Q: The target is a DUF4440 domain-containing protein from the hookworm Necator americanus.

Its sequence is: MYFFGSFPGSVKSARYGPSRLIVGCSCACTVNNNDLCGDHDGAMIHGETTTAHHNIVMCSEEEAKSIIKPIFEKYCTAVDNQQWDEIAQFYDLNTVVVQTGKKCIYGREAVKKEFLEFEMLMGKTTIEVSGETYKMTPGFIFLNADYETNTEKMGVVRGNLLQIWKKSDNTYVIYHEEFSVE

The starting minibinder, 63 residues long, is: EKTRKARRIIEFLRDMAERFVRAYKLLVEQGASEEEIIDFIYNHLEFFLELIKEAKEELEEEQ

Backbone model:
């Protein structure tokens, strides 16, 4: 998802948030995982020890990362090849993208339009994502991160990102995204 | 430990609820259609209910 800056007046010209976060064009897809959680400890199955509790959290986060990272890699490939119809399919039909306190973009088609316009306005961009944390529930994966996007035409944009991925068939789609601009 | 976990869960649920209220207000201000607003509310209520069920289960496991 790709939203940056508060550019007033973009809304009427179909440019809600001309700045966009291009997650994983080159950065997020190549981020190495520093920790892996292996087999479950028997104590974790019972959930009765503090140590087991900490291990469960780490395993859940690593599981969430292992699920989302391959999906991000496919997303980045689609972006690099300018496959706009394929990019749109990473979003839920009723997806919501929010720039905190500024605007809300509702629906897959609106998000696709914003992405196309973002690329034309900003030129080449590179994004760095850092401080990723993951949380997982049976039907959702939550990604929190900081982002920094270098744009050809608009300088550097920084902020926070929340993405809520919803389980759909055998994959995940972006159900809700919210970002802020520093 | 148990009190700290409960506090973190409550803060997470509150943060999610605040985000959804802010998104709702933006949609209304932007003139979203009644159908879009109802769909948004429906989808996010389902999502929030699932989060609340998970939170209750996590707190009960510490009992």
């Amino acid at each position: 998802m790709y939203f940056f800056g508060s550019f007033p007046g973009s809304v009427k010209s179909a440019r809600y948030g001309p700045s966009r976060l291009i997650v994983g064009c080159s950065c997020a897809c190549t981020v190495n995982n520093n920790d892996l959680c292996g087999d479950h400890d028997g104590a974790m199955i019972h959930g009765e020890t503090t140590t087991a509790h900490h291990n469960i959290v780490m395993c859940s986060e690593e599981e969430a990362k292992s699920i989302i990272k391959p999906i991000f890699e496919k997303y980045c490939t689609a972006v690099d090849n300018q496959q706009w119809d394929e990019i749109a399919q990473f979003y839920d039909l009723n997806t919501v993208v929010v720039q905190t306190g500024k605007k809300c973009i509702y629906g897959r088609e609106a998000v696709k339009k914003e992405f196309l316009e973002f690329e034309m306005l900003m030129g080449k961009t590179t994004i760095e994502v850092s401080g990723e944390t993951y949380k997982m529930t049976p039907g959702f994966i939550f990604l929190n991160a900081d982002y920094e996007t270098n744009t050809e035409k608009m300088g550097v944009v920084r902020g926070n990102l929340l993405q809520i991925w919803k389980k759909s068939d055998n994959t995940y789609v972006i159900y809700h995204e919210e970002f802020s601009v520093e | 430990e148990k009190t700290r976990k409960a506090r973190r869960i409550i803060e997470f649920l509150r943060d999610m609820a605040e985000r959804f209220v802010r998104a709702y207000k933006l949609l209304v201000e932007q003139g979203a259609s009644e159908e879009e607003i109802i769909d948004f509310i429906y989808n996010h209520l389902e999502f929030f209910l699932e989060l609340i069920k998970e939170a209750k289960e996590e707190l009960e496991e510490e009992q």

Where do they meet?

A: Two binder helices lie across the target's strands and adjoining loops. Helix 1 reaches target residues including C104, L162 and E178, while helix 2 meets V96, Y106, F140, F142 and Y175. All structures and outcomes here are a structural model's predictions, unverified by measurement.

Q: What does R19Y do to the binder?

A: R19, in helix 1, rests against target L162 and forms a salt bridge with E178. Predicted affinity is about the same, so the starting design remains the baseline. Tyrosine keeps only L162, but the binder shifts and its L51 reaches target T137, perhaps offsetting the lost charge pair.

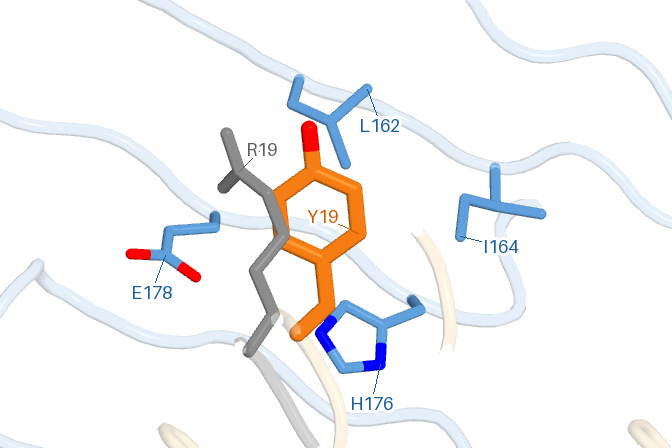
R19Y is shown with the old side chain gray, the new one orange, and target L162, I164, H176 and E178 blue. Each close-up shows one of several predicted models, with close polar atoms joined by dashes; the text follows the consensus of the predictions, so the two can differ.

Q: What about L27M with E34K?

A: L27, in helix 1, touches target C104; E34, in helix 2, has no stable partner. Predicted affinity increases, making this the baseline. M27 spans target C104 and Y106, and binder H44 gains a hydrogen bond to Y175. Methionine's longer reach may help, though the mutant does not separate it from K34, which stays off the interface.

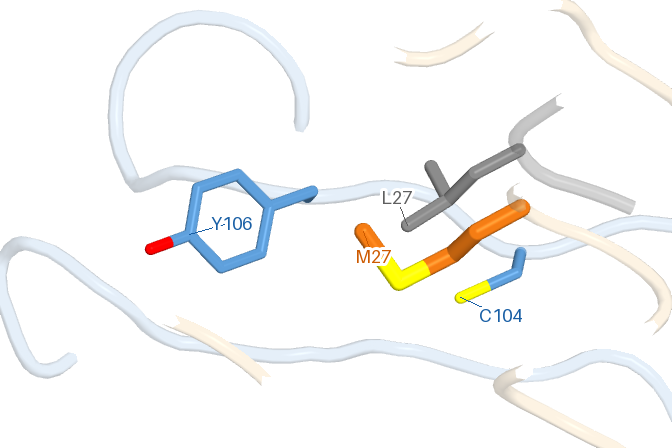
L27M is shown beside target C104 and Y106.

Q: And F20L?

A: F20, in helix 1, makes no lasting target contact. The mutant is predicted to bind far worse and is dropped. The binder moves, bringing M16 to target I164 and N43 to N94 and Y106, while its E36 loses Y106. These contacts do not explain so large a loss.

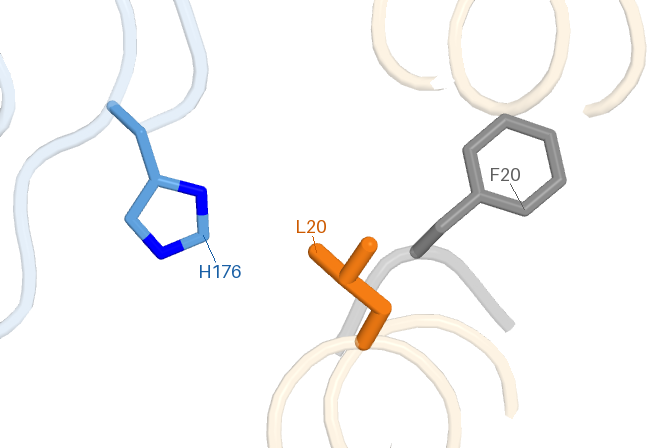
F20L is shown near target H176.

Q: How do R19T, L26D, Q30M and F40S fare together?

A: R19 pairs with target E178, L26 lies along K102 to C104, Q30 hydrogen-bonds to the C104 backbone, and F40 covers V96 and Y106. Predicted affinity decreases sharply, and the baseline stands. No reliable placement emerges, so the new contacts are unknown. Removing hydrophobic packing and polar anchors together is a plausible cause.

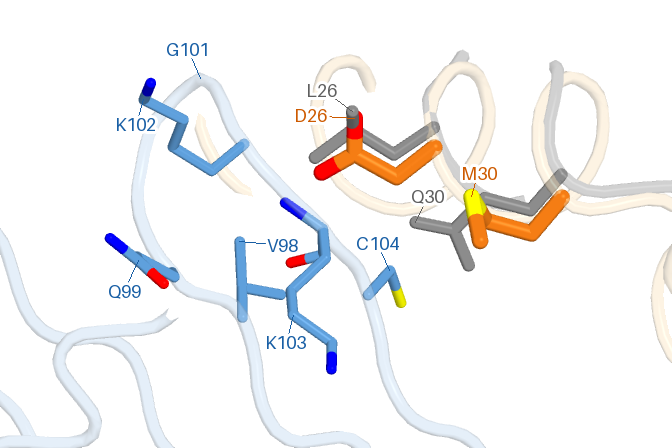
Q30M and L26D are overlaid on the earlier pose, near target V98 and K102 to C104.

Q: What happens with H44Q and E58A?

A: In helix 2, H44 hydrogen-bonds to target Y175 and H176, while E58 has no regular partner. Predicted affinity hardly changes, and neither is kept. Q44 only grazes target V96, and binder R22 loses its bridge to E178. The shifted binder may compensate through new contacts, including a hydrogen bond from its D39 to target Y106.

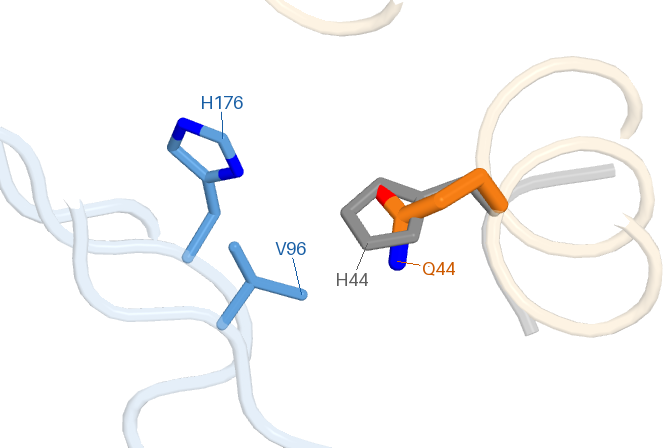
H44Q is shown near target V96 and H176, with the old binder overlaid on the new pose.

Q: And K2I, E36I, D39R and F40M?

A: K2 is off the interface. E36 and F40 lean on target Y106, D39 brushes it, and F40 also meets V96. This set is expected to enhance affinity and becomes the baseline. I36, R39 and M40 all contact Y106, and M40 retains V96. A shift brings binder F20 to target H176, although R22 loses its salt bridge. Surrounding the tyrosine ring with aliphatic groups may suit it, but no single mutation can take the credit.

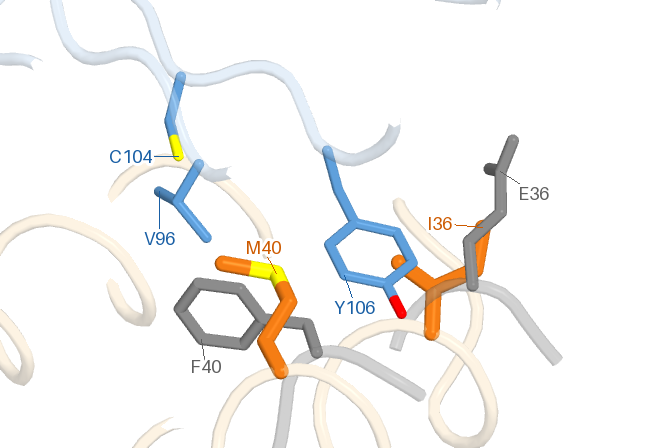
F40M and E36I are shown with target V96, C104 and Y106.

Q: What of I37L, I41L, H44Q and A55Y?

A: Of these helix 2 residues, only H44 consistently engages the target, at V96, Y175 and H176. The mutant is predicted to bind better, and all four carry forward. Q44 just skims target Y175, while Y55 reaches T137. As the binder resettles, its F20 gains target I164 and Y175. The added aromatic packing may outweigh the lost histidine hydrogen bond, though individual contributions are unresolved.

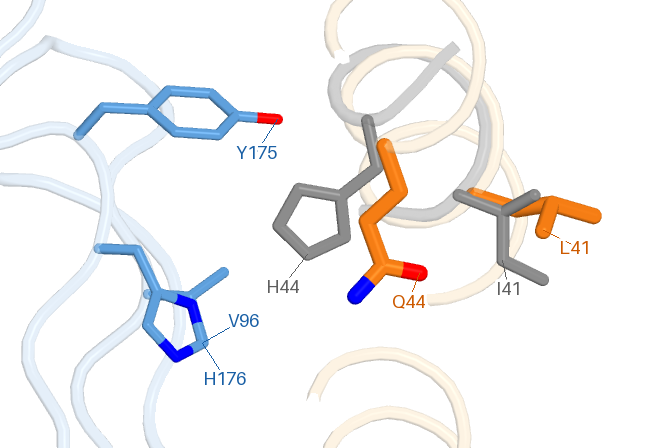
H44Q and I41L are shown with target V96, Y175 and H176.

Q: What does F47D do?

A: F47, in helix 2, sits among target F140, F142, I164 and Y175. Predicted affinity decreases, so phenylalanine stays. Aspartate forms a salt bridge with target K166 but keeps only Y175 of the old partners, and binder F20 loses its packing. A charge pair apparently cannot replace a ring covering this hydrophobic patch.

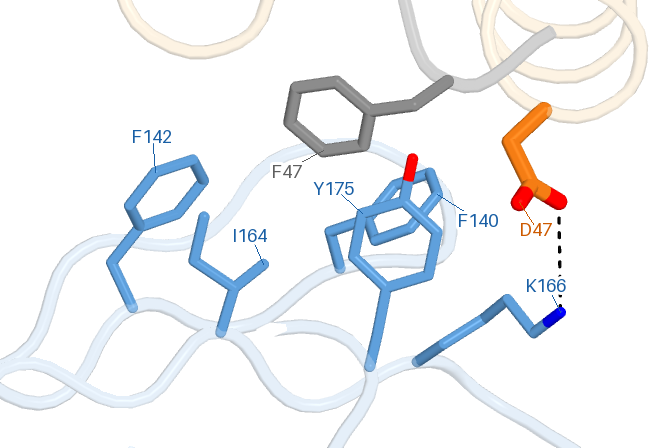
F47D is shown among target F140, F142, I164, K166 and Y175.

Q: How about R8Q with L26I?

A: R8 has no lasting target contact; L26 lies along target G101 to C104. The pair is expected to reduce affinity and is set aside. I26 misses K102, and in the altered pose binder F20 loses I164 and Y175. Isoleucine branches nearer the backbone and may fit less well, though R8Q could also contribute.

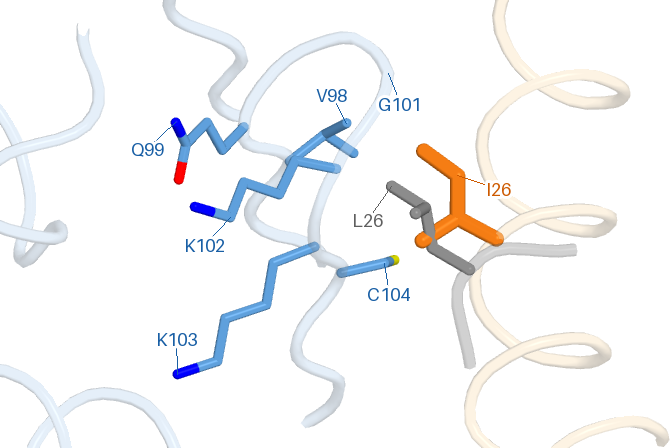
L26I is shown beside target V98, Q99 and G101 to C104.

Q: And E54M?

A: E54, in helix 2, hydrogen-bonds to target T137 and the G139 backbone, and touches P138 and F140. This mutant is predicted to bind worse, leaving the baseline intact. Methionine retains only P138, and binder Y55 comes off T137. The loop probably favors a carboxylate that can accept its hydrogen bonds.

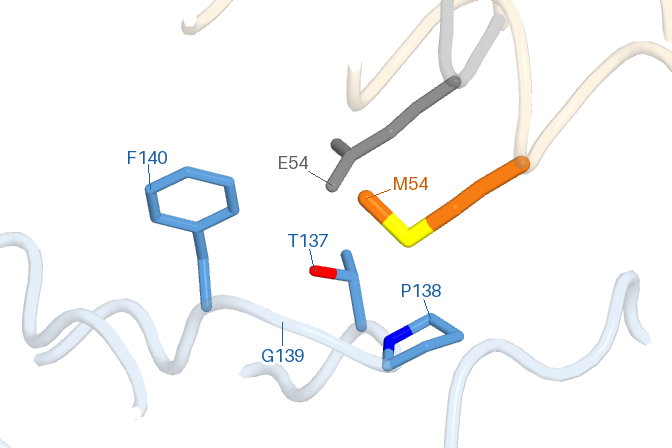
E54M is shown against target T137, P138, G139 and F140.

Q: What comes of F20L, M27G, M40T and E54D?

A: F20 contacts target I164, Y175 and H176, M27 meets C104, M40 covers V96 and Y106, and E54 holds T137 and the adjoining loop. Predicted affinity decreases, and none is kept. D54 preserves the hydrogen bonds, but L20 keeps only H176, G27 scarcely reaches the target, and T40 loses V96. Together, the smaller side chains likely loosen the packing.

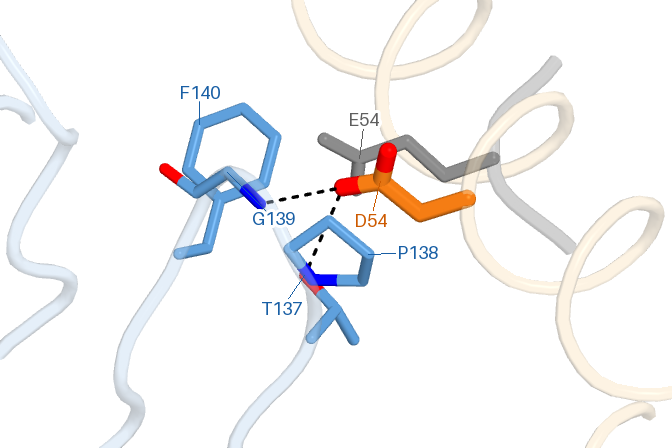
E54D is shown with target T137 to F140.

Q: What about M16I?

A: M16, in helix 1, touches target F142. Predicted affinity increases, and I16 joins the baseline. It contacts target I164 instead, with the pose maintained. A compact, less flexible hydrophobic side chain may fit this strand surface better.

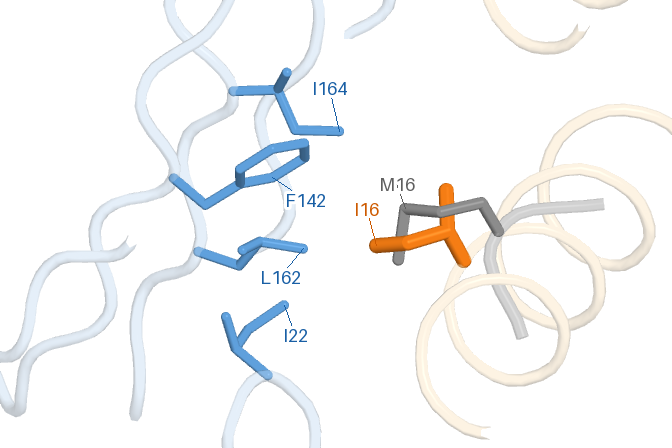
M16I is shown among target I22, F142, L162 and I164.

Q: And D15S, L26F, R39Q and E50A?

A: D15 lacks a stable partner, L26 lines target G101 to C104, R39 rests on Y106, and E50 on F140. The combination is expected to reduce affinity and is discarded. F26 keeps leucine's partners, whereas Q39 and A50 make only glancing contact. Less cover over the target's rings may be responsible, but the mutations are not separated.

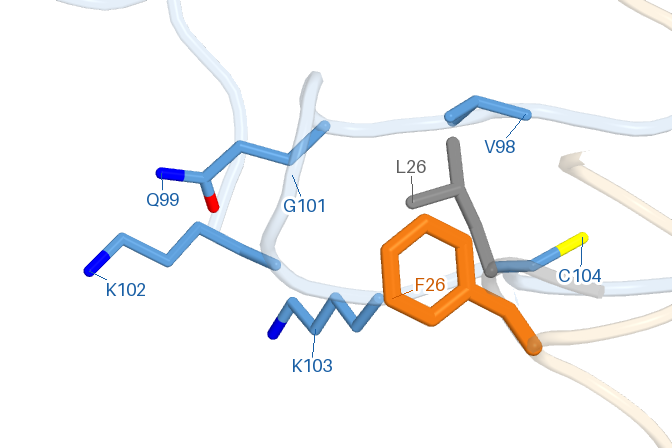
L26F is shown near target V98, Q99 and G101 to C104.

Q: What does K53E do?

A: K53, in helix 2, has no persistent target contact. Predicted affinity is essentially level, so the baseline stays. E53 is likewise unengaged, which may explain the tolerance for charge reversal, although binder R19 gains packing against target E178.

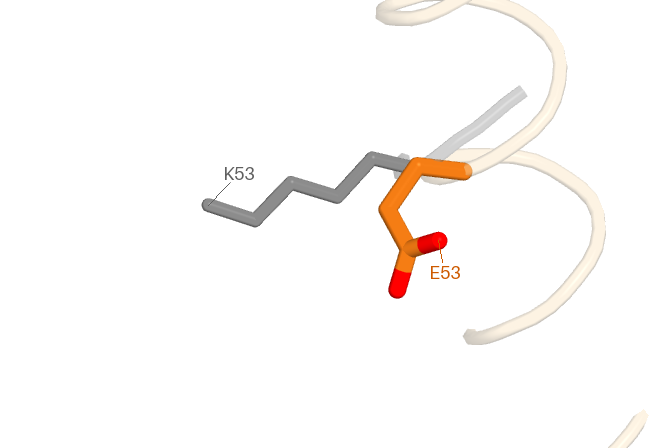
K53E is shown with no target residue close enough to draw.

Q: How do A23W, L26M, R39L and F47W fare?

A: A23, in helix 1, lightly touches target V96, V98 and C104. L26 lines G101 to C104, R39 meets Y106, and F47 occupies the patch around F142. The mutant is predicted to bind far worse and is not retained. W23 gains packing and a hydrogen bond to target E178, but W47 misses F142, and binder I16 and F20 lose I164. The bulky tryptophans may displace the helices from a better fit, so added contacts can mislead.

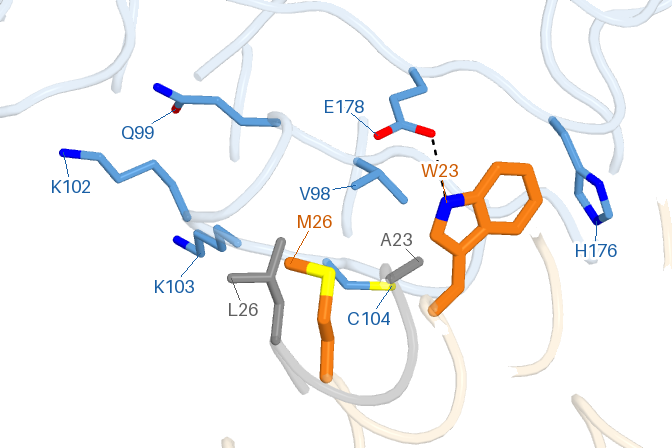
L26M and A23W are shown with target V98, K102 to C104, H176 and E178.

Q: What does F20L alone do on this baseline?

A: Here F20 lies against target I164, Y175 and H176. Predicted affinity is about unchanged, and F20 stays. Leucine merely brushes H176, while binder I16 moves from I164 to F142. Since the same mutation is very costly on the earlier baseline, its effect seems to depend on the surrounding residues.

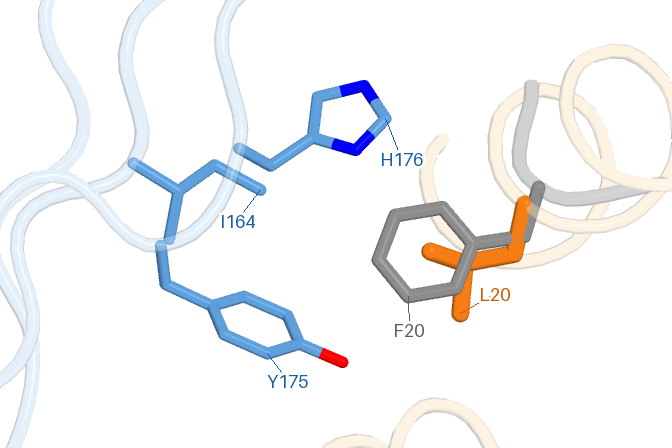
F20L is shown beside target I164, Y175 and H176.

Q: And F20L with R39V, L51F and Y55R?

A: F20 has those same partners, R39 touches target Y106, L51 spans T137, F140 and F142, and Y55 meets T137. Predicted affinity decreases greatly, and the baseline holds. V39 and R55 keep their partners, but F51 loses T137, and binder E54 loses its hydrogen bonds as the pose changes. Extra bulk at 51 might push it away from the loop, though no mutation is singled out.

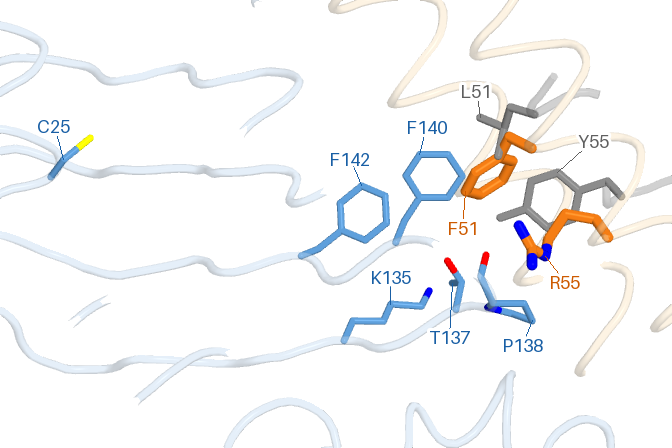
L51F and Y55R are shown near target K135, T137, P138, F140 and F142.

Q: Which design is best overall?

A: The baseline carrying K2I, M16I, L27M, E34K, E36I, I37L, D39R, F40M, I41L, H44Q and A55Y. It is predicted to bind far better than the start, with a confidently modelled interface.

Its sequence is: EITRKARRIIEFLRDIAERFVRAYKLMVEQGASKEILIRMLYNQLEFFLELIKEYKEELEEEQ

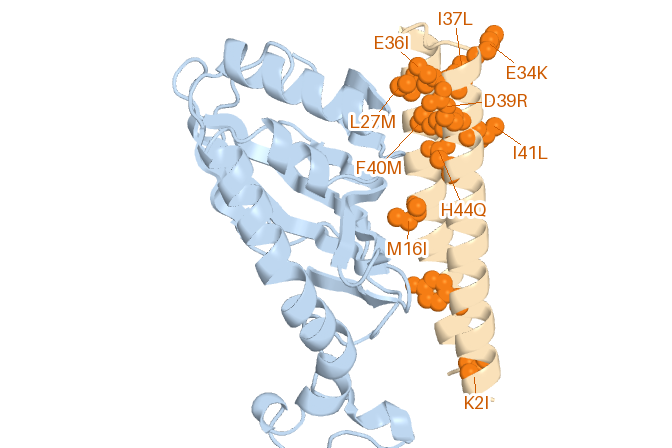
The final complex shows the target in pale blue, the binder in pale orange, and side chains differing from the start as orange spheres.

Q: What does this target want from a binder?

A: The predictions favor well-fitted hydrophobic cover over its strands, supported by polar anchors. Binder F47, I16 and L51 cover the target patch of F140, F142 and I164. Binder I36, R39 and M40 surround target Y106 with aliphatic groups, while L26 and M27 lie against C104; their support comes from combined mutations.

Binder position 54 favors a carboxylate for target T137 and the G139 backbone. Binder Q30 and N43 supply further hydrogen bonds, whereas the R19 salt bridge and H44 appear replaceable, and the value of F20 depends on context. The predictions argue against a negative charge at 47, a nonpolar residue at 54, shrinking several packing residues together, or crowding the interface with larger rings.